User: A proline sits in a loop crowded with acidic residues on my target, a DUF3828 domain-containing protein from Chelatococcus. How does an 80-residue minibinder meet that site?

Target: MNMVGLSRRTFLAAVALVSSAPAMAAAGEPDAVVRAIYDRAAQGQGDEGGMFLFDEAVRRRNFSSALDALWRKAEAIAEANDEPVLDFDPVTNSQDPDVKSFTVASEARTDATALLAVTLTGRFTERARAADAVVRYVLILEDGSWRIDDLRGSVDGEAWSLREILKQRSGE

Starting binder: SEEEEILRKLFPFFSERTKREVERLGKMPKLYRRYINYGRRQGLGRTAEELGLSEEEHLRRAARKMRFFLRYLLFKAENE

This is the structural model for those sequences.
């Protein structure tokens, strides 16, 4: 009887190692963080779909401590200049949210890190470039929770990183 | 006034809903001043030649930024 319990624990560890193989299927806790964000973005047609990361409570729950610290510093500087911390929504990679549906693909995974690609489909508009419809999430396991450590995308072939934008705007 | 001139340049690019949102923000003097200041920094009195863009393209880009900032400020007003 006790050997069955040990085997189940060993089996779960082996299954976790197998699930780190590159695949298009979404799996595990890190993709749940991202899916929760985009489920809400798909519900908010134009009014609610683009301000999630601008809510401090959402960031405290979902950002790594390092990314949140960069955001707060950049925001303080921007507010002193009567500017927003960002002039677009990184979740929807837009200034006007338009998310009908989305897919999530795991591109890399370890026990403590994940790289997820979210592909967006809009209700009213198509992006000129297919790459501009993809937002990539860098996640880390921090204090027992999967936390967003960076978002990445592109506009007209020009790549952006939220972490890099915030560093520039915070003077770091 | 500078405020009136900034809005005059923006309004051709704004929907009626967006114009009503500007009116709503106008009832919040501190946030509205930030909105107008941001519009000034978008160069809404400058020619696009300094930016390497046509004036119309510059105004289109500025209008998108101003609409996003409007949403940002209204969001902050609702969550203070």
């Amino acid at each position: 009887m006790n050997m069955v319990g040990l085997s189940r624990r060993t089996f779960l560890a082996a299954v976790a190692l197998v699930s780190s193989a590159p695949a298009m299927a979404a799996a595990g806790e890190p993709d749940a963080v991202v899916r929760a964000i985009y489920d809400r973005a798909a519900q908010g047609q134009g009014d609610e779909g683009g301000m999630f990361l601008f809510d401090e409570a959402v960031r405290r729950r979902n950002f790594s401590s390092a990314l949140d610290a960069l955001w707060r510093k950049a925001e303080a500087i921007a507010e002193a200049n009567d500017e927003p911390v960002l002039d677009f929504d990184p979740v929807t990679n837009s200034q006007d949210p338009d998310v009908k549906s989305f897919t999530v693909a795991s591109e890399a995974r370890t026990d403590a890190t994940a790289l997820l690609a979210v592909t967006l489909t809009g209700r009213f508009t198509e992006r000129a470039r297919a790459a501009d419809a993809v937002v990539r999430y860098v996640l880390i396991l921090e204090d027992g929770s999967w936390r967003i450590d960076d978002l990445r995308g592109s506009v007209d072939g020009e790549a952006w990183s939220l972490r890099e934008i915030l560093k520039q705007r915070s003077g770091e | 006034s500078e405020e009136e001139e900034i809005l005059r340049k923006l309004f051709p690019f704004f929907s009626e809903r967006t114009k009503r949102e500007v009116e709503r923000l106008g009832k919040m003097p501190k946030l509205y001043r930030r909105y107008i200041n941001y519009g000034r920094r978008q160069g809404l009195g400058r020619t696009a030649e300094e930016l390497g863009l046509s004036e119309e393209e510059h105004l289109r880009r500025a209008a998108r930024k101003m609409r996003f900032f409007l949403r940002y400020l209204l969001f902050k007003a609702e969550n203070e």

Expert: Every structure and outcome here is predicted, and none is measured. The binder's helix 4 lays Phe69 and Tyr72 against that proline, Pro84, and Phe68 and Phe75 against the target's Met51 and Phe54. Basic side chains on binder helices 3 and 4 pair with the surrounding acids. Each round is compared with the reference, the best design so far.

User: What does R17A do in binder helix 2?

Expert: Predicted binding is about the same, so the start remains the reference. Arg17 only grazes the target's Asp47, and alanine makes no lasting contact, so there seems little to lose.

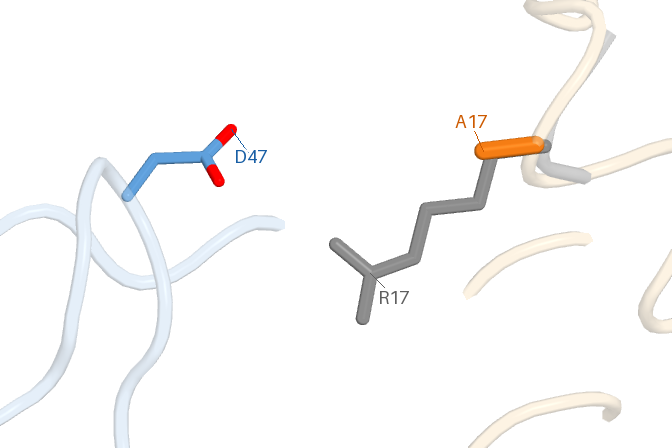
R17A is shown near target Asp47, with the old side chain gray, the new one orange and the target's residues blue. Here and below, any dashes link polar atoms that lie close in one sampled model; the description keeps to bonds found in a majority of the models.

User: And E21Q, in the same helix?

Expert: It is predicted to bind better and becomes the reference. Glu21 has no stable partner, whereas Gln21 hydrogen-bonds to target Asp47, which binder Arg71 now touches too. Replacing an acid with a neutral amide probably eases repulsion while supplying a hydrogen-bond donor.

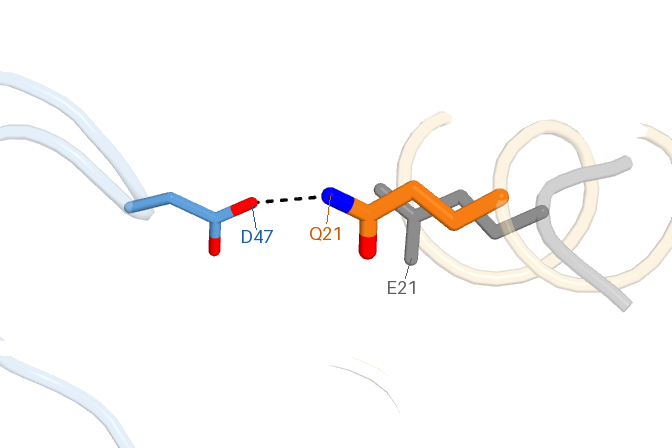
E21Q is shown beside target Asp47.

User: With Gln21 in place, what about R17K?

Expert: The predicted effect is neutral, and arginine stays. In this reference Arg17 forms a salt bridge with target Asp47. Lysine loses it, along with binder Gln21's hydrogen bond and binder Arg64's packing against target Gln95. These contacts appear dispensable.

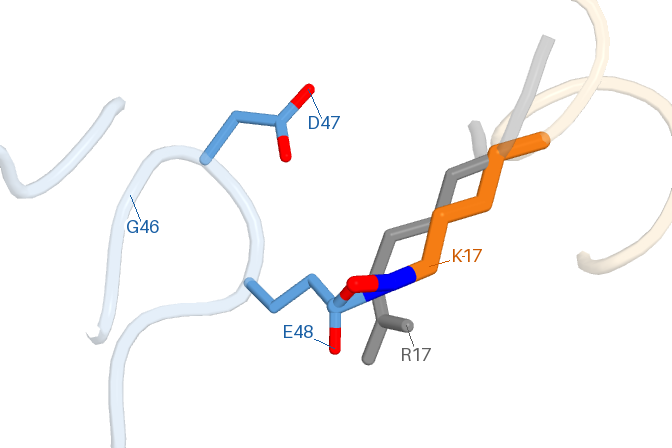
R17K is shown with target Gly46, Asp47 and Glu48.

User: How does F68N/F69L fare in helix 4?

Expert: It is predicted to bind far worse and is dropped. Phe68 normally nestles among target Met51, Phe54, Asp87, Phe88, Asp89 and Gln95, while Phe69 rests on target Glu83 and Pro84. The mutant cannot be placed reliably, so its contacts are unknown. Lost hydrophobic packing is a plausible cause, but this round cannot separate the two mutations.

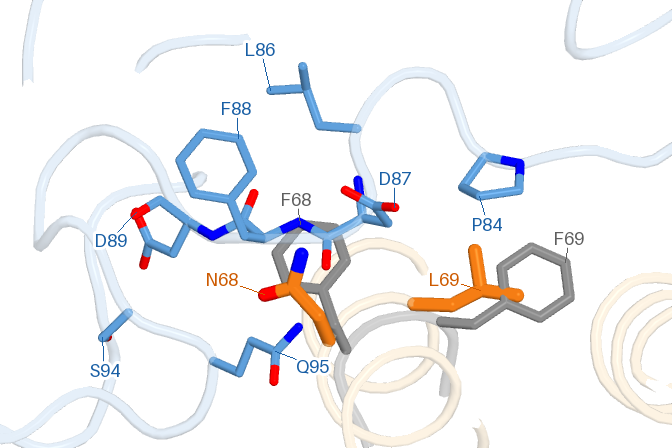
F68N/F69L is shown with target residues including Pro84, Asp87, Phe88 and Gln95.

User: What about M28K, in a binder loop?

Expert: It performs much like the reference in silico and is not kept. Neither methionine nor lysine engages the target consistently.

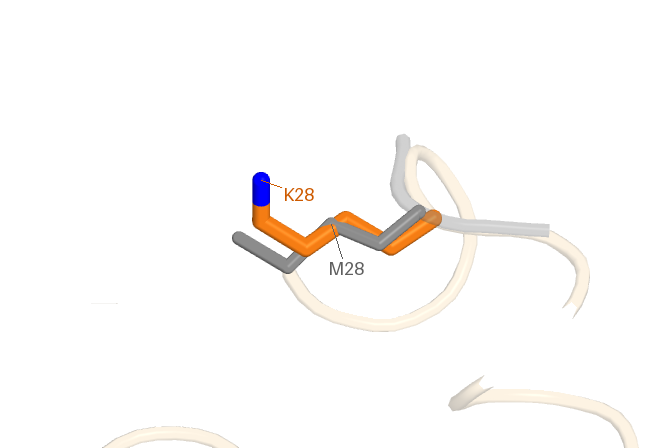
M28K is shown with no target residue close enough to draw.

User: What happens with F68V?

Expert: Predicted binding holds level, and Phe68 stays. Valine reaches the same target residues except Asp89, which suggests that a smaller hydrophobic side chain can do the ring's job.

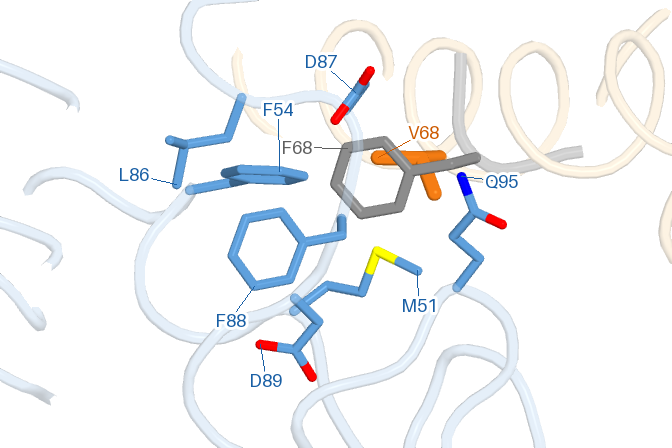
F68V is shown among target residues including Met51, Phe54, Phe88 and Asp89.

User: And F68R?

Expert: This mutation is predicted to diminish binding, so it is discarded. Arginine touches target Phe88 and hydrogen-bonds to its backbone, but gives up the ring's other contacts, including Met51 and Phe54. Despite some new packing elsewhere, the binder also loses hydrogen bonds to target Asp47 and Gln95. A charged group probably suits this partly hydrophobic patch poorly, even with acids nearby.

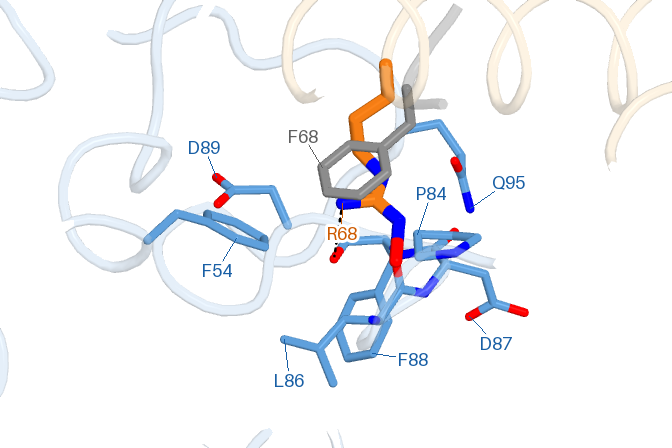
F68R is shown with target residues including Phe54, Phe88 and Gln95.

User: What does G26R/F69N do, across helices 2 and 4?

Expert: The pair outperforms the reference in silico, and both mutations carry forward. Position 26 makes no persistent contact as glycine or arginine. Phe69 lies against target Glu83 and Pro84, while Asn69 merely brushes Pro84, and binder Arg34 loses its salt bridge to target Asp82. The contacts do not explain the gain, and neither mutation can take sole credit.

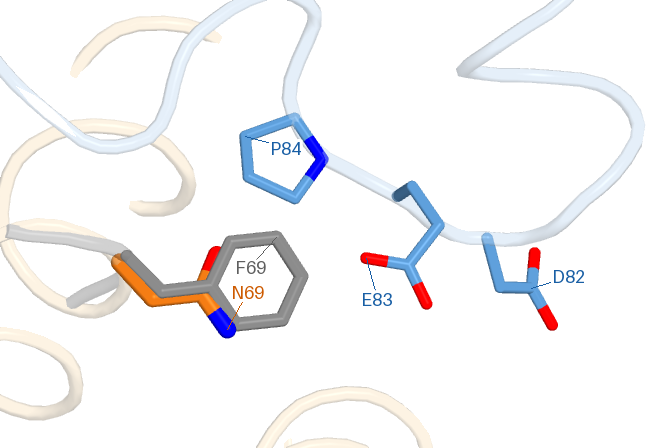
F69N is shown beside target Asp82, Glu83 and Pro84.

User: How about R41H/F75Y, in helices 3 and 4?

Expert: There is little predicted change, so the reference stands. Histidine gives up Arg41's salt bridge to target Glu83 and its hydrogen bond to the Asp82 backbone. Tyr75 keeps the ring's contacts with target Phe54 and Asp55, adds Met51, and hydrogen-bonds to the Asp55 backbone. A loss and a gain may cancel, or both may matter little.

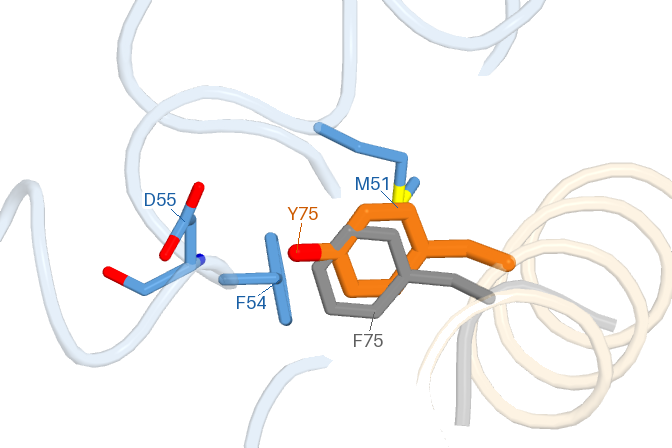
F75Y is shown with target Met51, Phe54 and Asp55.

User: What is the effect of R34K, in helix 3?

Expert: The predicted effect is negative, and Arg34 is retained. Arginine forms a salt bridge with target Glu79 and hydrogen-bonds to the backbone of Asp82 and Glu83. Lysine keeps only the packing against Asp82. Charge alone seems insufficient: arginine's broad guanidinium group can span several acceptors more readily than lysine's single amine.

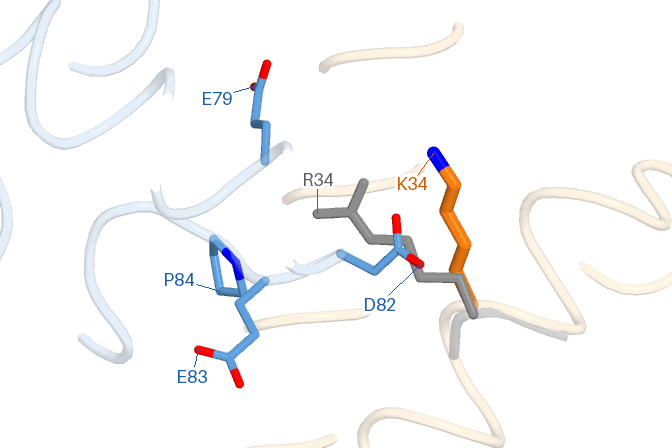
R34K is shown with target Glu79, Asp82, Glu83 and Pro84.

User: And F11Y, in helix 1?

Expert: It is predicted to bind about equally well and is left out. Neither ring has a steady partner on the target, so the added hydroxyl apparently offers nothing there.

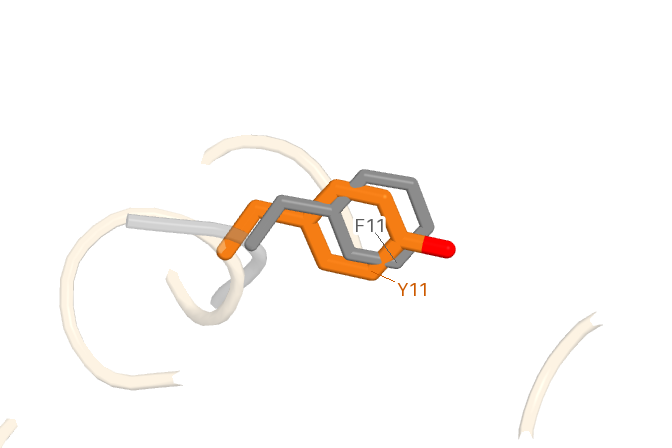
F11Y is shown with no target residue in drawing range.

User: What about G43V, in helix 3?

Expert: It is predicted to boost binding and joins the reference. Neither residue holds a target contact, but binder Phe68, Asn69 and Phe75 gain packing against target Leu86, Pro84 and Phe52, respectively. Meanwhile, binder Gln21 and Arg71 let go of target Asp47. Replacing flexible glycine may steady the helix and so adjust how the binder sits.

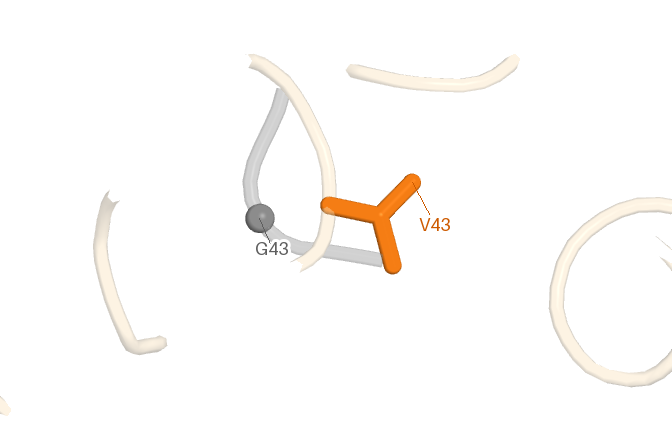
G43V is shown with no target residue near enough to include.

User: How does N69L compare?

Expert: It underperforms in silico, so Asn69 stays. Both side chains touch target Pro84, but with leucine, binder Tyr38 loses Pro84, Arg41 loses its hydrogen bond to target Asp82, and Phe68 loses target Leu86. A bulkier, nonpolar group may unsettle the fit along this loop.

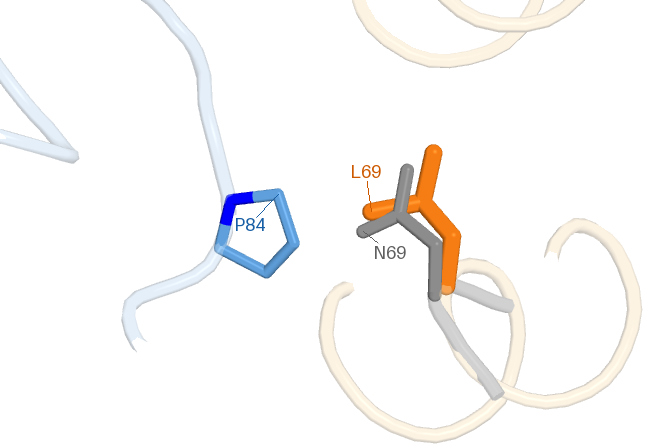
N69L is shown against target Pro84.

User: What does Y38W/R67Q do, in helices 3 and 4?

Expert: The pair is predicted to bind worse and is set aside. Trp38 keeps tyrosine's packing against target Glu83 and Pro84 and adds hydrogen bonds to Asp82, but binder Arg34 loses part of its hold on that loop. Gln67 still touches target Asp96, without arginine's salt bridge. Binder Arg17 also trades its bridge to target Asp47 for contacts with Gly46. Lost charge pairing or crowding of Arg34 could be responsible, and neither mutation is tested alone.

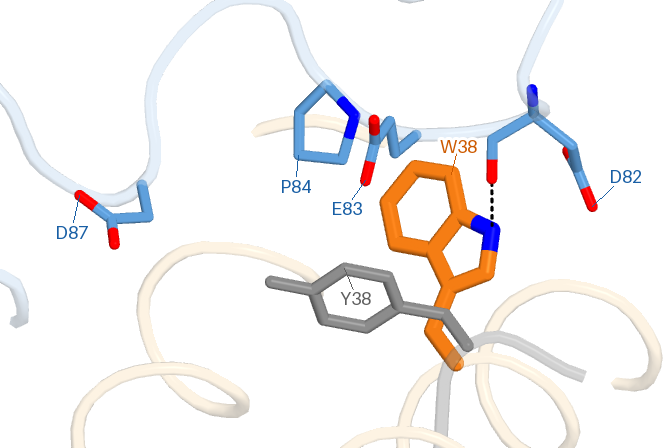
Y38W is shown with target Asp82, Glu83, Pro84 and Asp87.

User: And N69W?

Expert: The predicted effect is negative, leaving the reference unchanged. Tryptophan extends asparagine's contact with target Pro84 to Asp82 and Glu83. Binder Arg34 and Asn37 gain interactions with Asp82, but Arg34 loses target Glu79 and Glu83, and binder Phe68 loses target Leu86. As with leucine, extra bulk seems to disturb neighbouring contacts.

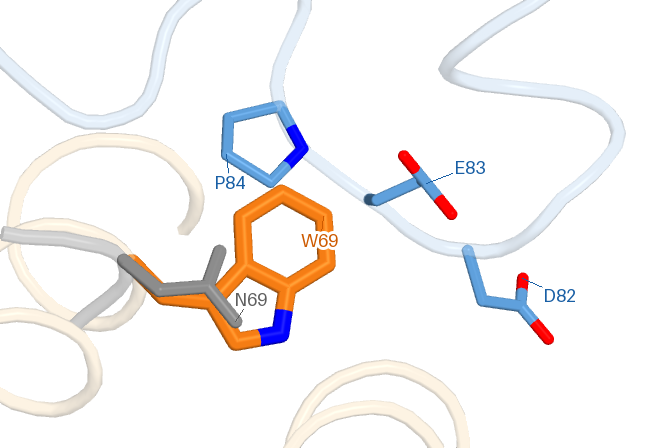
N69W is shown beside target Asp82, Glu83 and Pro84.

User: Which design comes out best?

Expert: The one carrying E21Q/G26R/G43V/F69N is predicted to bind far better than the start, with a confidently modelled interface.

Final binder: SEEEEILRKLFPFFSERTKRQVERLRKMPKLYRRYINYGRRQVLGRTAEELGLSEEEHLRRAARKMRFNLRYLLFKAENE

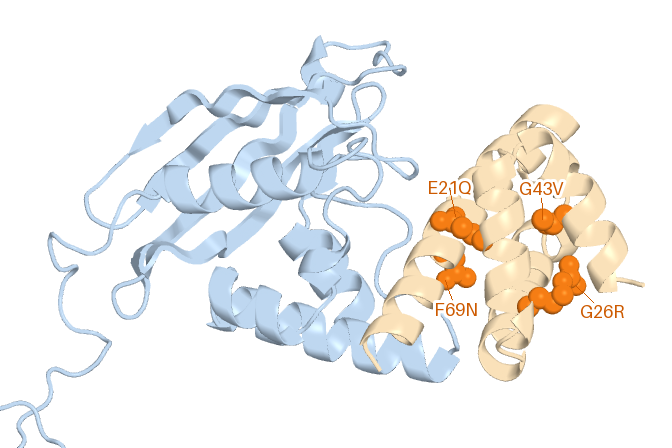
The final complex is shown with the target pale blue, the binder pale orange and the side chains that differ from the start as orange spheres.

User: What does this target want from a binder?

Expert: The predictions favor a hydrophobic centre ringed by positive charge. Binder Phe68, Tyr72 and Phe75 cover the target's Met51 and Phe54. Position 68 accepts phenylalanine or valine, but arginine is disfavored. Beside the target's Pro84, binder position 69 does better with small, polar asparagine than with leucine or tryptophan.

At the rim, binder position 34 favors arginine over lysine for reaching target Glu79 and the loop backbone. Binder Arg41, Lys65, Arg67 and Lys76 pair with target Glu83, Asp87, Asp96 and Glu79, respectively, though their individual value is untested. Farther out, the predictions favor glutamine over glutamate at binder position 21 and valine over glycine at 43. They argue against stripping the hydrophobic centre or adding bulk against the acidic loop.